Antibody variants against a putative Sphingomonas restriction endonuclease

The target is a putative restriction endonuclease domain-containing protein from Sphingomonas.

Target sequence: MTAAGNISQLRQTPVRFSAAEFMELTQHPPIVDWPGKIELVEGEIVRMAPANVRHWNAQRLAFLRLQSVFADLGTGWIVGQEPTVRLAPDTIREPDVAVLCNPDMAATLFDRAALFLAVEVADTSLAIDLGVKRLDYATALVAHYWVIDLNGRCIHVMSDPQSQDYMTRTIVRFGESIAVPGTDGTIVTD

Starting antibody Fv: VH: EVQLVQSGAEVKKPGSSVKVSCKASGGIFRRYDISWVRQAPGQGLEWMGGIILLSGATNYAQKFQGRVTITADESTSTAYMELSSLRSEDTAVYYCARGIDYLLGFDSWGQGTLVTVSS VL: NFMLTQPHSVSESPGKTVTISCTRSSGSIGRLYVYWYQQRPGSAPTTVIYRSDERPSGVPDRFSGSIDSSSNSASLTISGLKTEDEADYYCQSLSAIDNALVFGGGTKLTVL

This is the structural model for those sequences.
Amino acid sequence: MTAAGNISQLRQTPVRFSAAEFMELTQHPPIVDWPGKIELVEGEIVRMAPANVRHWNAQRLAFLRLQSVFADLGTGWIVGQEPTVRLAPDTIREPDVAVLCNPDMAATLFDRAALFLAVEVADTSLAIDLGVKRLDYATALVAHYWVIDLNGRCIHVMSDPQSQDYMTRTIVRFGESIAVPGTDGTIVTD
Amino acid sequence: EVQLVQSGAEVKKPGSSVKVSCKASGGIFRRYDISWVRQAPGQGLEWMGGIILLSGATNYAQKFQGRVTITADESTSTAYMELSSLRSEDTAVYYCARGIDYLLGFDSWGQGTLVTVSS
Amino acid sequence: NFMLTQPHSVSESPGKTVTISCTRSSGSIGRLYVYWYQQRPGSAPTTVIYRSDERPSGVPDRFSGSIDSSSNSASLTISGLKTEDEADYYCQSLSAIDNALVFGGGTKLTVL
């Protein structure tokens, strides 16, 4: 591009990648060496900062608490951290924690249809998590979306995706019980 | 019926700092987010940064990172923007703006504060 | 990062309809909300369209917003033009990559 004589006015279009191309690229330097997450958003590769300790621990606790609730519900429910999920043909996200329902465990990456609950932990990323990610998950019809707001000490609980956005939003403060969708269980974040 | 009332005009010398206030009335302060947008004479609108009041989380435009600090005081329902190392190019009207979409857009605007940077 | 391109100026007669375009240079315009602001000379901006197509309380129903995915653009449409509509109009959306709000360059609407 730059070696081609700076034809920016006529040929400046973003390079766009399919999910398959993206998955291949993540196996090679320099991308394989990146310490943080790499996602695909409408064909564009987006680099995320590495998690700090505060974020890491909050993510770990959210995973353990959700795993505890789903442990007794039998086969078909899988709780995981940072699964690679295709939300659209050119959009891949890695939610910090996910509850998957009947996922295809033989597939290269998970599909949005298996993603029942996506959880994002926000320390410095709250605007992104409540902005573009909210709209991406809702557009993909992911039934439940949570943002654990570390600085606000609350959880944004979203459901009822329609068209482009979630129609139901509630806020649960740290220390209060959150009902876990699809179950009779609750968790508490502190 | 929300009003955003900003502090008055300021004249500053290059190299100094300015701190503009934005007092909100009507509604629950922490439910909202506050951004700062400036407009140089004869120019368009430029977003500087903002704060999500519920969490205190801030987000700054890259151009202003390191020079701008946005804060808020819930007890007085007032947001502040401080811009340091002022240059003549910082002469502008500075607006505060309020939203409910976590810094995606605004539904109310303050009246503006003219900051003039000259020797 | 991207640009939001607006025509520099548009003009139309009272009672007629005008459409102001806002074209996104990269990434989908419809993926994120687009906001529209009106700024009369010497005044602060006011919001006329929220979340791409919602009107805030007090904004006349002759103002409407829309998204056209095929042209990758948003539009502000003002019908039944009045002389009081003469103003600068700015579109705005989020750059998710830069985590920053982006304004269009503004359109001066003249009502002749």

Every structure and every judgment of binding here comes from computation rather than experiment.

The first step, H:Leu104Ile, ranks far better and becomes the parent. (H: and L: mark the heavy and light chains, each numbered sequentially; target residues have no prefix.) In CDR-H3, leucine only grazes helical Gly131 and Arg134, whereas isoleucine packs against Gly131 and Leu135. Glycine leaves room on a helix surface, and a side chain that branches nearer its backbone probably fills it better. Elsewhere, L:Arg31 stops packing against Glu42.

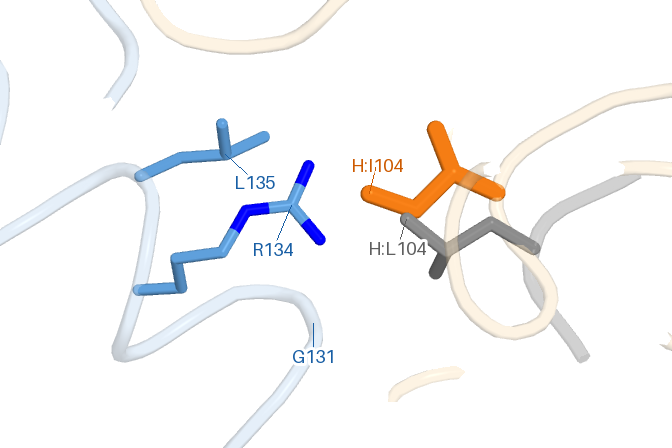
H:Leu104Ile, with the old side chain gray, the new one orange, and target Gly131, Arg134 and Leu135 blue. Dashes in these pictures mark polar contacts in a single prediction; some don't hold up in repeat predictions, and the text doesn't count them.

L:Tyr33Val ranks far worse. The parent's CDR-L1 tyrosine lies against Leu135 and Gln164 and hydrogen-bonds to Asp165; with valine, the antibody cannot be placed reliably. Valine has neither the ring's reach nor its hydroxyl, which may explain the loss.

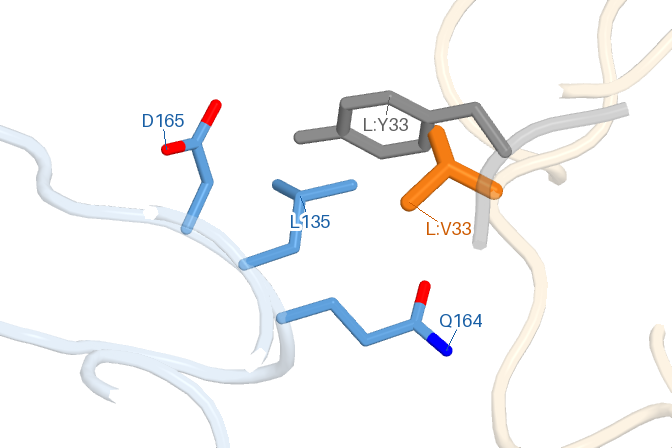
L:Tyr33Val with target Leu135, Gln164 and Asp165.

H:Tyr102Leu, in CDR-H3, gives a far poorer predicted binder. The tyrosine rests on Leu130, and no convincing complex emerges without it. Hydrophobicity alone seems insufficient here, suggesting that the ring's shape or its hydroxyl matters.

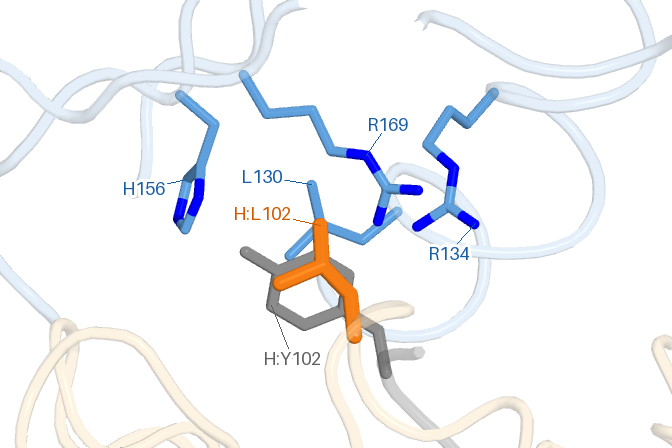
H:Tyr102Leu with target Leu130, Arg134, His156 and Arg169.

H:Leu54Ile is predicted to be helpful and is carried forward. This CDR-H2 leucine brushes His156 and Ile171; isoleucine also reaches Gly152 and Cys154, still lightly. The light chain's contacts shift too. L:Arg31 trades a salt bridge with Asp90 for bridges with Glu42 and Asp136, while Glu42 loses its bridge to L:Arg24 and gains a hydrogen bond to the L:Ser28 backbone. The benefit could come from local fit or from these distant changes.

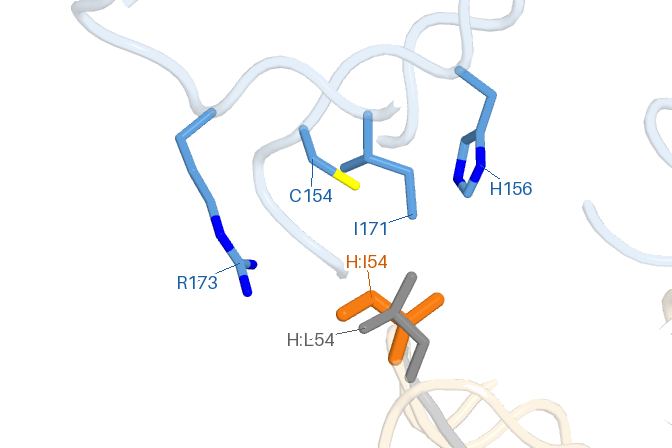
H:Leu54Ile with target Cys154, His156, Ile171 and Arg173.

The pair H:Ile104Asp/L:Tyr33Ser ranks far worse and yields no dependable binding mode. Aspartate puts a charge where isoleucine covers Gly131, and serine removes the ring that meets Leu135, Gln164 and Asp165. Either could be damaging, and this step cannot separate them.

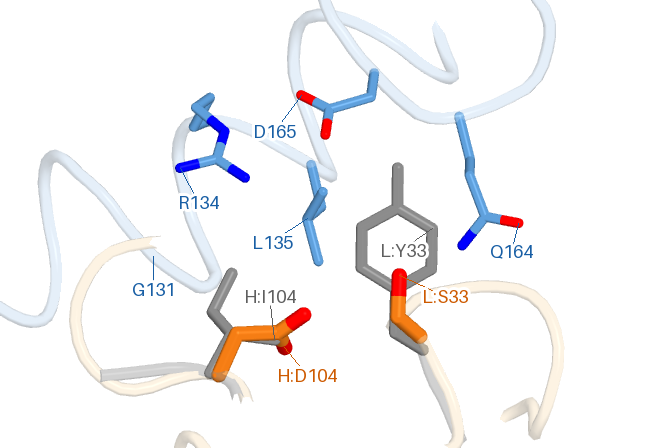
H:Ile104Asp/L:Tyr33Ser laid onto the parent's pose, with target Gly131, Arg134, Leu135, Gln164 and Asp165.

L:Ser52Asn/L:Asp53Asn makes a better predicted binder, which becomes the parent. Neither original CDR-L2 residue holds a consistent target contact. Afterwards L:Asn52 just reaches Gln164, and L:Asn53 still makes none. The L:Ser28 hydrogen bond to Glu42 disappears, as does a close approach between the positive charges of L:Arg51 and Arg169. Less repulsion may contribute, but neither mutation can be credited alone.

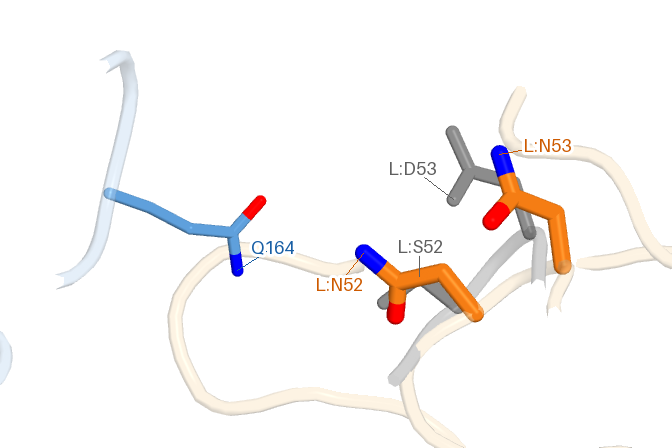
L:Ser52Asn/L:Asp53Asn with target Gln164.

In CDR-H2, H:Ser55Ala is predicted to be harmful. Both residues sit loosely beside Leu126, Asp149, Asn151 and Gly152, so the local contacts do not explain the result, though a hydroxyl may suit this largely polar patch. Among other shifts, L:Arg51 again approaches Arg169, and L:Asn99 loses its packing against Ala127.

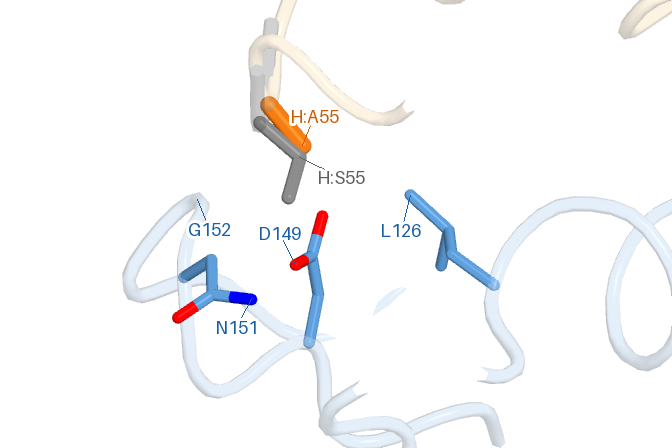
H:Ser55Ala with target Leu126, Asp149, Asn151 and Gly152.

At the same position, H:Ser55Asn also ranks worse than the parent. Asparagine turns serine's light touch on Asp149 into packing and a hydrogen bond. However, packing is lost between H:Asn59 and Ala127, H:Tyr102 and His156, and L:Ile97 and Val46, and L:Arg51 nears Arg169. The larger side chain may gain its bond at the expense of the wider fit.

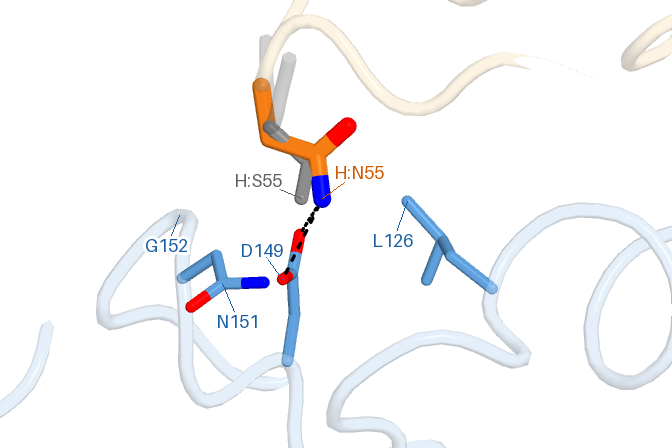
H:Ser55Asn with target Leu126, Asp149, Asn151 and Gly152.

H:Ile54Gln/H:Ala57Ile, both in CDR-H2, is a poorer predicted binder. Glutamine keeps glancing contacts with Gly152, Cys154 and Ile171 but loses those with Asp149 and His156. H:Ile57 retains alanine's packing against Leu126 and adds Asn151, while L:Asn99 gains a hydrogen bond to the Ala127 backbone. Polarity at the first site or bulk at the second might outweigh those additions.

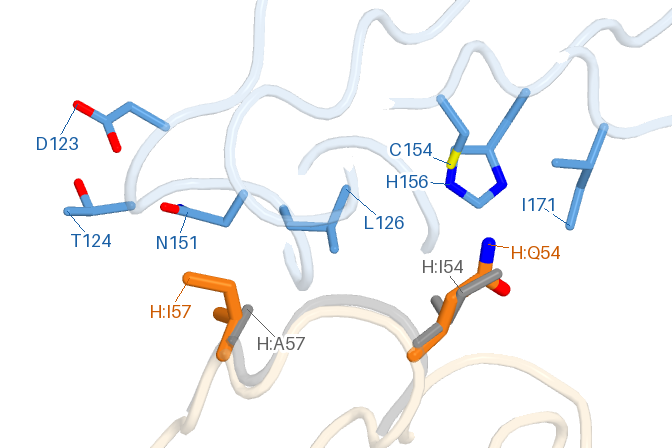
H:Ile54Gln/H:Ala57Ile with target residues including Leu126, Asn151, Cys154, His156 and Ile171.

L:Ala96Gly, in CDR-L3, is predicted to be harmless, ranking about level, and the parent keeps alanine. Packing against Glu42 gives way to faint contacts with Val41, Arg93 and Val132, and L:Ile97 stops packing against Glu44. Possibly in compensation, L:Leu94 settles against Val132 and the L:Ser28 backbone bonds to Glu42.

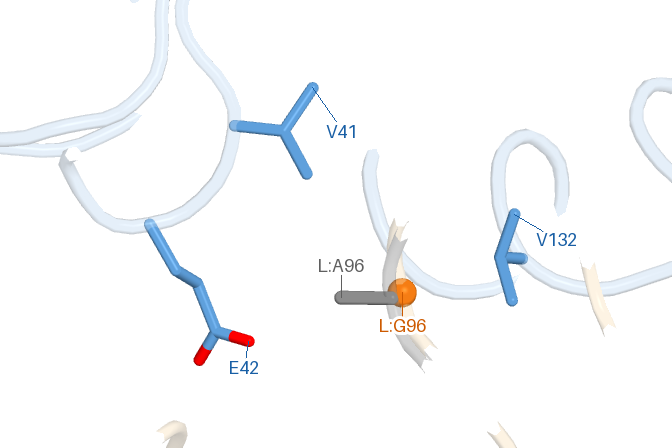
L:Ala96Gly with target Val41, Glu42 and Val132.

With H:Ile104His, the design ranks far worse. Isoleucine sits against Gly131, but the histidine variant finds no reliable placement. A bulkier, polar ring is probably a poor match for a spot that distinguishes even leucine from isoleucine.

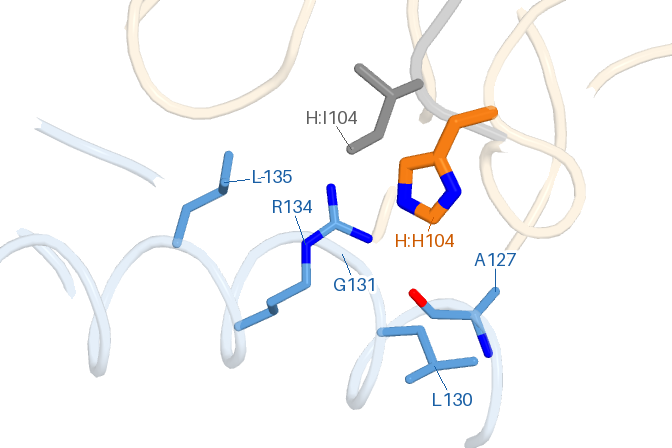
H:Ile104His with target Ala127, Leu130, Gly131, Arg134 and Leu135.

L:Arg31Lys, in CDR-L1, is predicted to be harmful. Its backbone still hydrogen-bonds to Gln164, but the salt bridges to Glu42 and Asp136 are gone, and gains elsewhere, including H:Ile104 against Leu135, do not make up the difference. The charge is unchanged, so arginine's advantage likely lies in a longer side chain with a broad tip that can engage both acids.

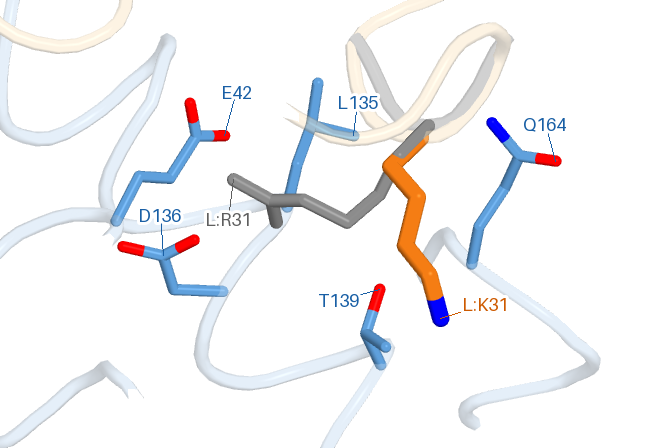
L:Arg31Lys with target Glu42, Leu135, Asp136, Thr139 and Gln164.

Next door, L:Leu32Met ranks far worse. Leucine nestles against Val132 and Leu135, whereas methionine only skims these and Glu42, Asp136 and Gln164. A branched side chain seems to fit this hydrophobic helix face better than a flexible, linear one. New contacts, including a hydrogen bond from L:Arg31 to Thr91, do not rescue the variant.

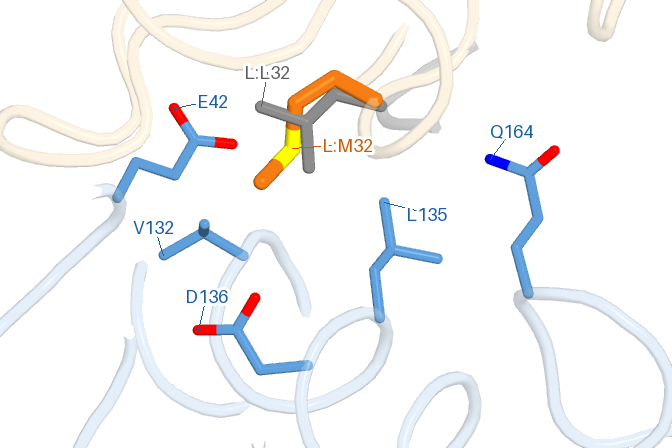
L:Leu32Met with target Glu42, Val132, Leu135, Asp136 and Gln164.

H:Ile54His/H:Asp101Met is a far poorer predicted binder, with no trustworthy model of the complex. In the parent's CDR-H3, H:Asp101 forms salt bridges with Arg134 and Arg169, despite lying near the like-charged Asp165. Methionine cannot make those bridges, and histidine puts a polar ring where H:Ile54 lightly meets the patch around Cys154, His156 and Ile171. Losing the bridges is a plausible cause, but neither mutation is tested alone.

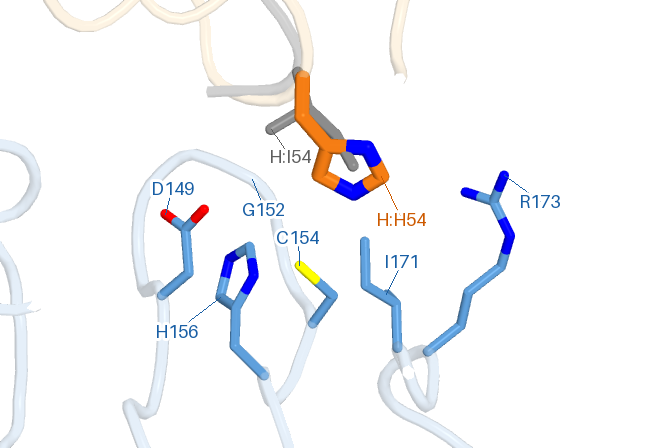
H:Ile54His with target Asp149, Gly152, Cys154, His156, Ile171 and Arg173.

L:Ala96Tyr ranks worse. Tyrosine keeps alanine's packing against Glu42 and adds Val41, while L:Arg31 gains packing against Glu42 and L:Asn52 a hydrogen bond to Gln164. These gains do not explain the drop. Since glycine is tolerated, the position may simply favor a small residue.

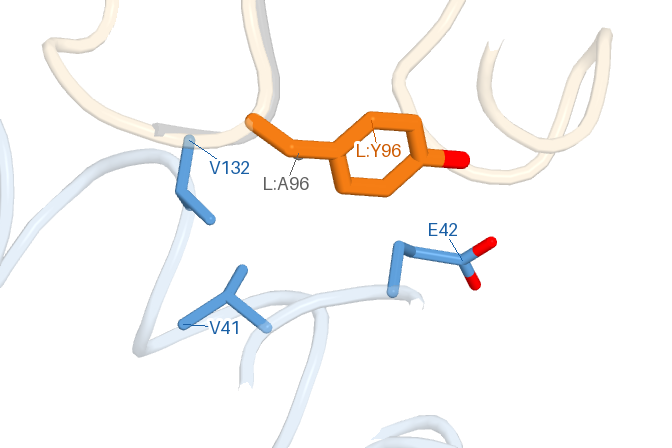
L:Ala96Tyr with target Val41, Glu42 and Val132.

The best design overall carries H:Leu54Ile/H:Leu104Ile/L:Ser52Asn/L:Asp53Asn. It ranks far better than the start, and its interface is predicted with confidence.

Final Fv: VH: EVQLVQSGAEVKKPGSSVKVSCKASGGIFRRYDISWVRQAPGQGLEWMGGIILISGATNYAQKFQGRVTITADESTSTAYMELSSLRSEDTAVYYCARGIDYLIGFDSWGQGTLVTVSS VL: NFMLTQPHSVSESPGKTVTISCTRSSGSIGRLYVYWYQQRPGSAPTTVIYRNNERPSGVPDRFSGSIDSSSNSASLTISGLKTEDEADYYCQSLSAIDNALVFGGGTKLTVL

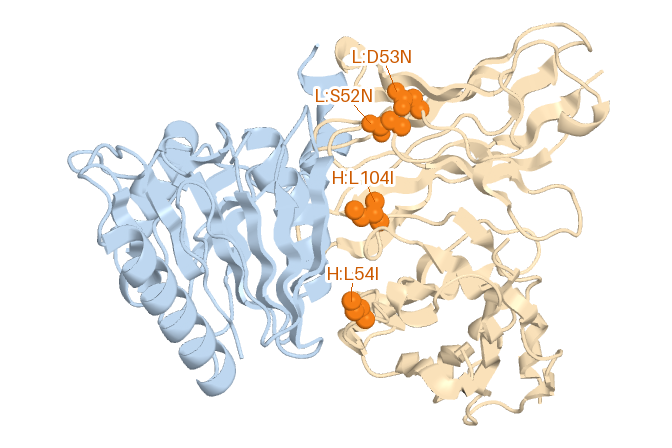
The whole final complex, with the target pale blue, the binder pale orange, and side chains that differ from the start as orange spheres.

The predictions favor a binder that closely fits the target helix running from Leu126 to Asp136. That means isoleucine at H:104 over Gly131, tyrosine at H:102 against Leu130 and His156, leucine at L:32 against Val132 and Leu135, and tyrosine at L:33 covering Leu135 while bonding to Asp165. Around this core, they favor arginine at L:31 for Glu42 and Asp136, and probably an acid at H:101 for Arg134 and Arg169, although that evidence comes from a double mutation.

At the edges, the predictions prefer isoleucine at H:54, a small polar serine at H:55, alanine or glycine at L:96, and the asparagine pair at L:52 and L:53. They argue against shrinking the core tyrosines, putting a polar residue at H:104, or adding bulk at H:55 or L:96 merely to gain contacts. Even conservative swaps need care, because this surface appears to select for side-chain shape as well as charge and hydrophobicity.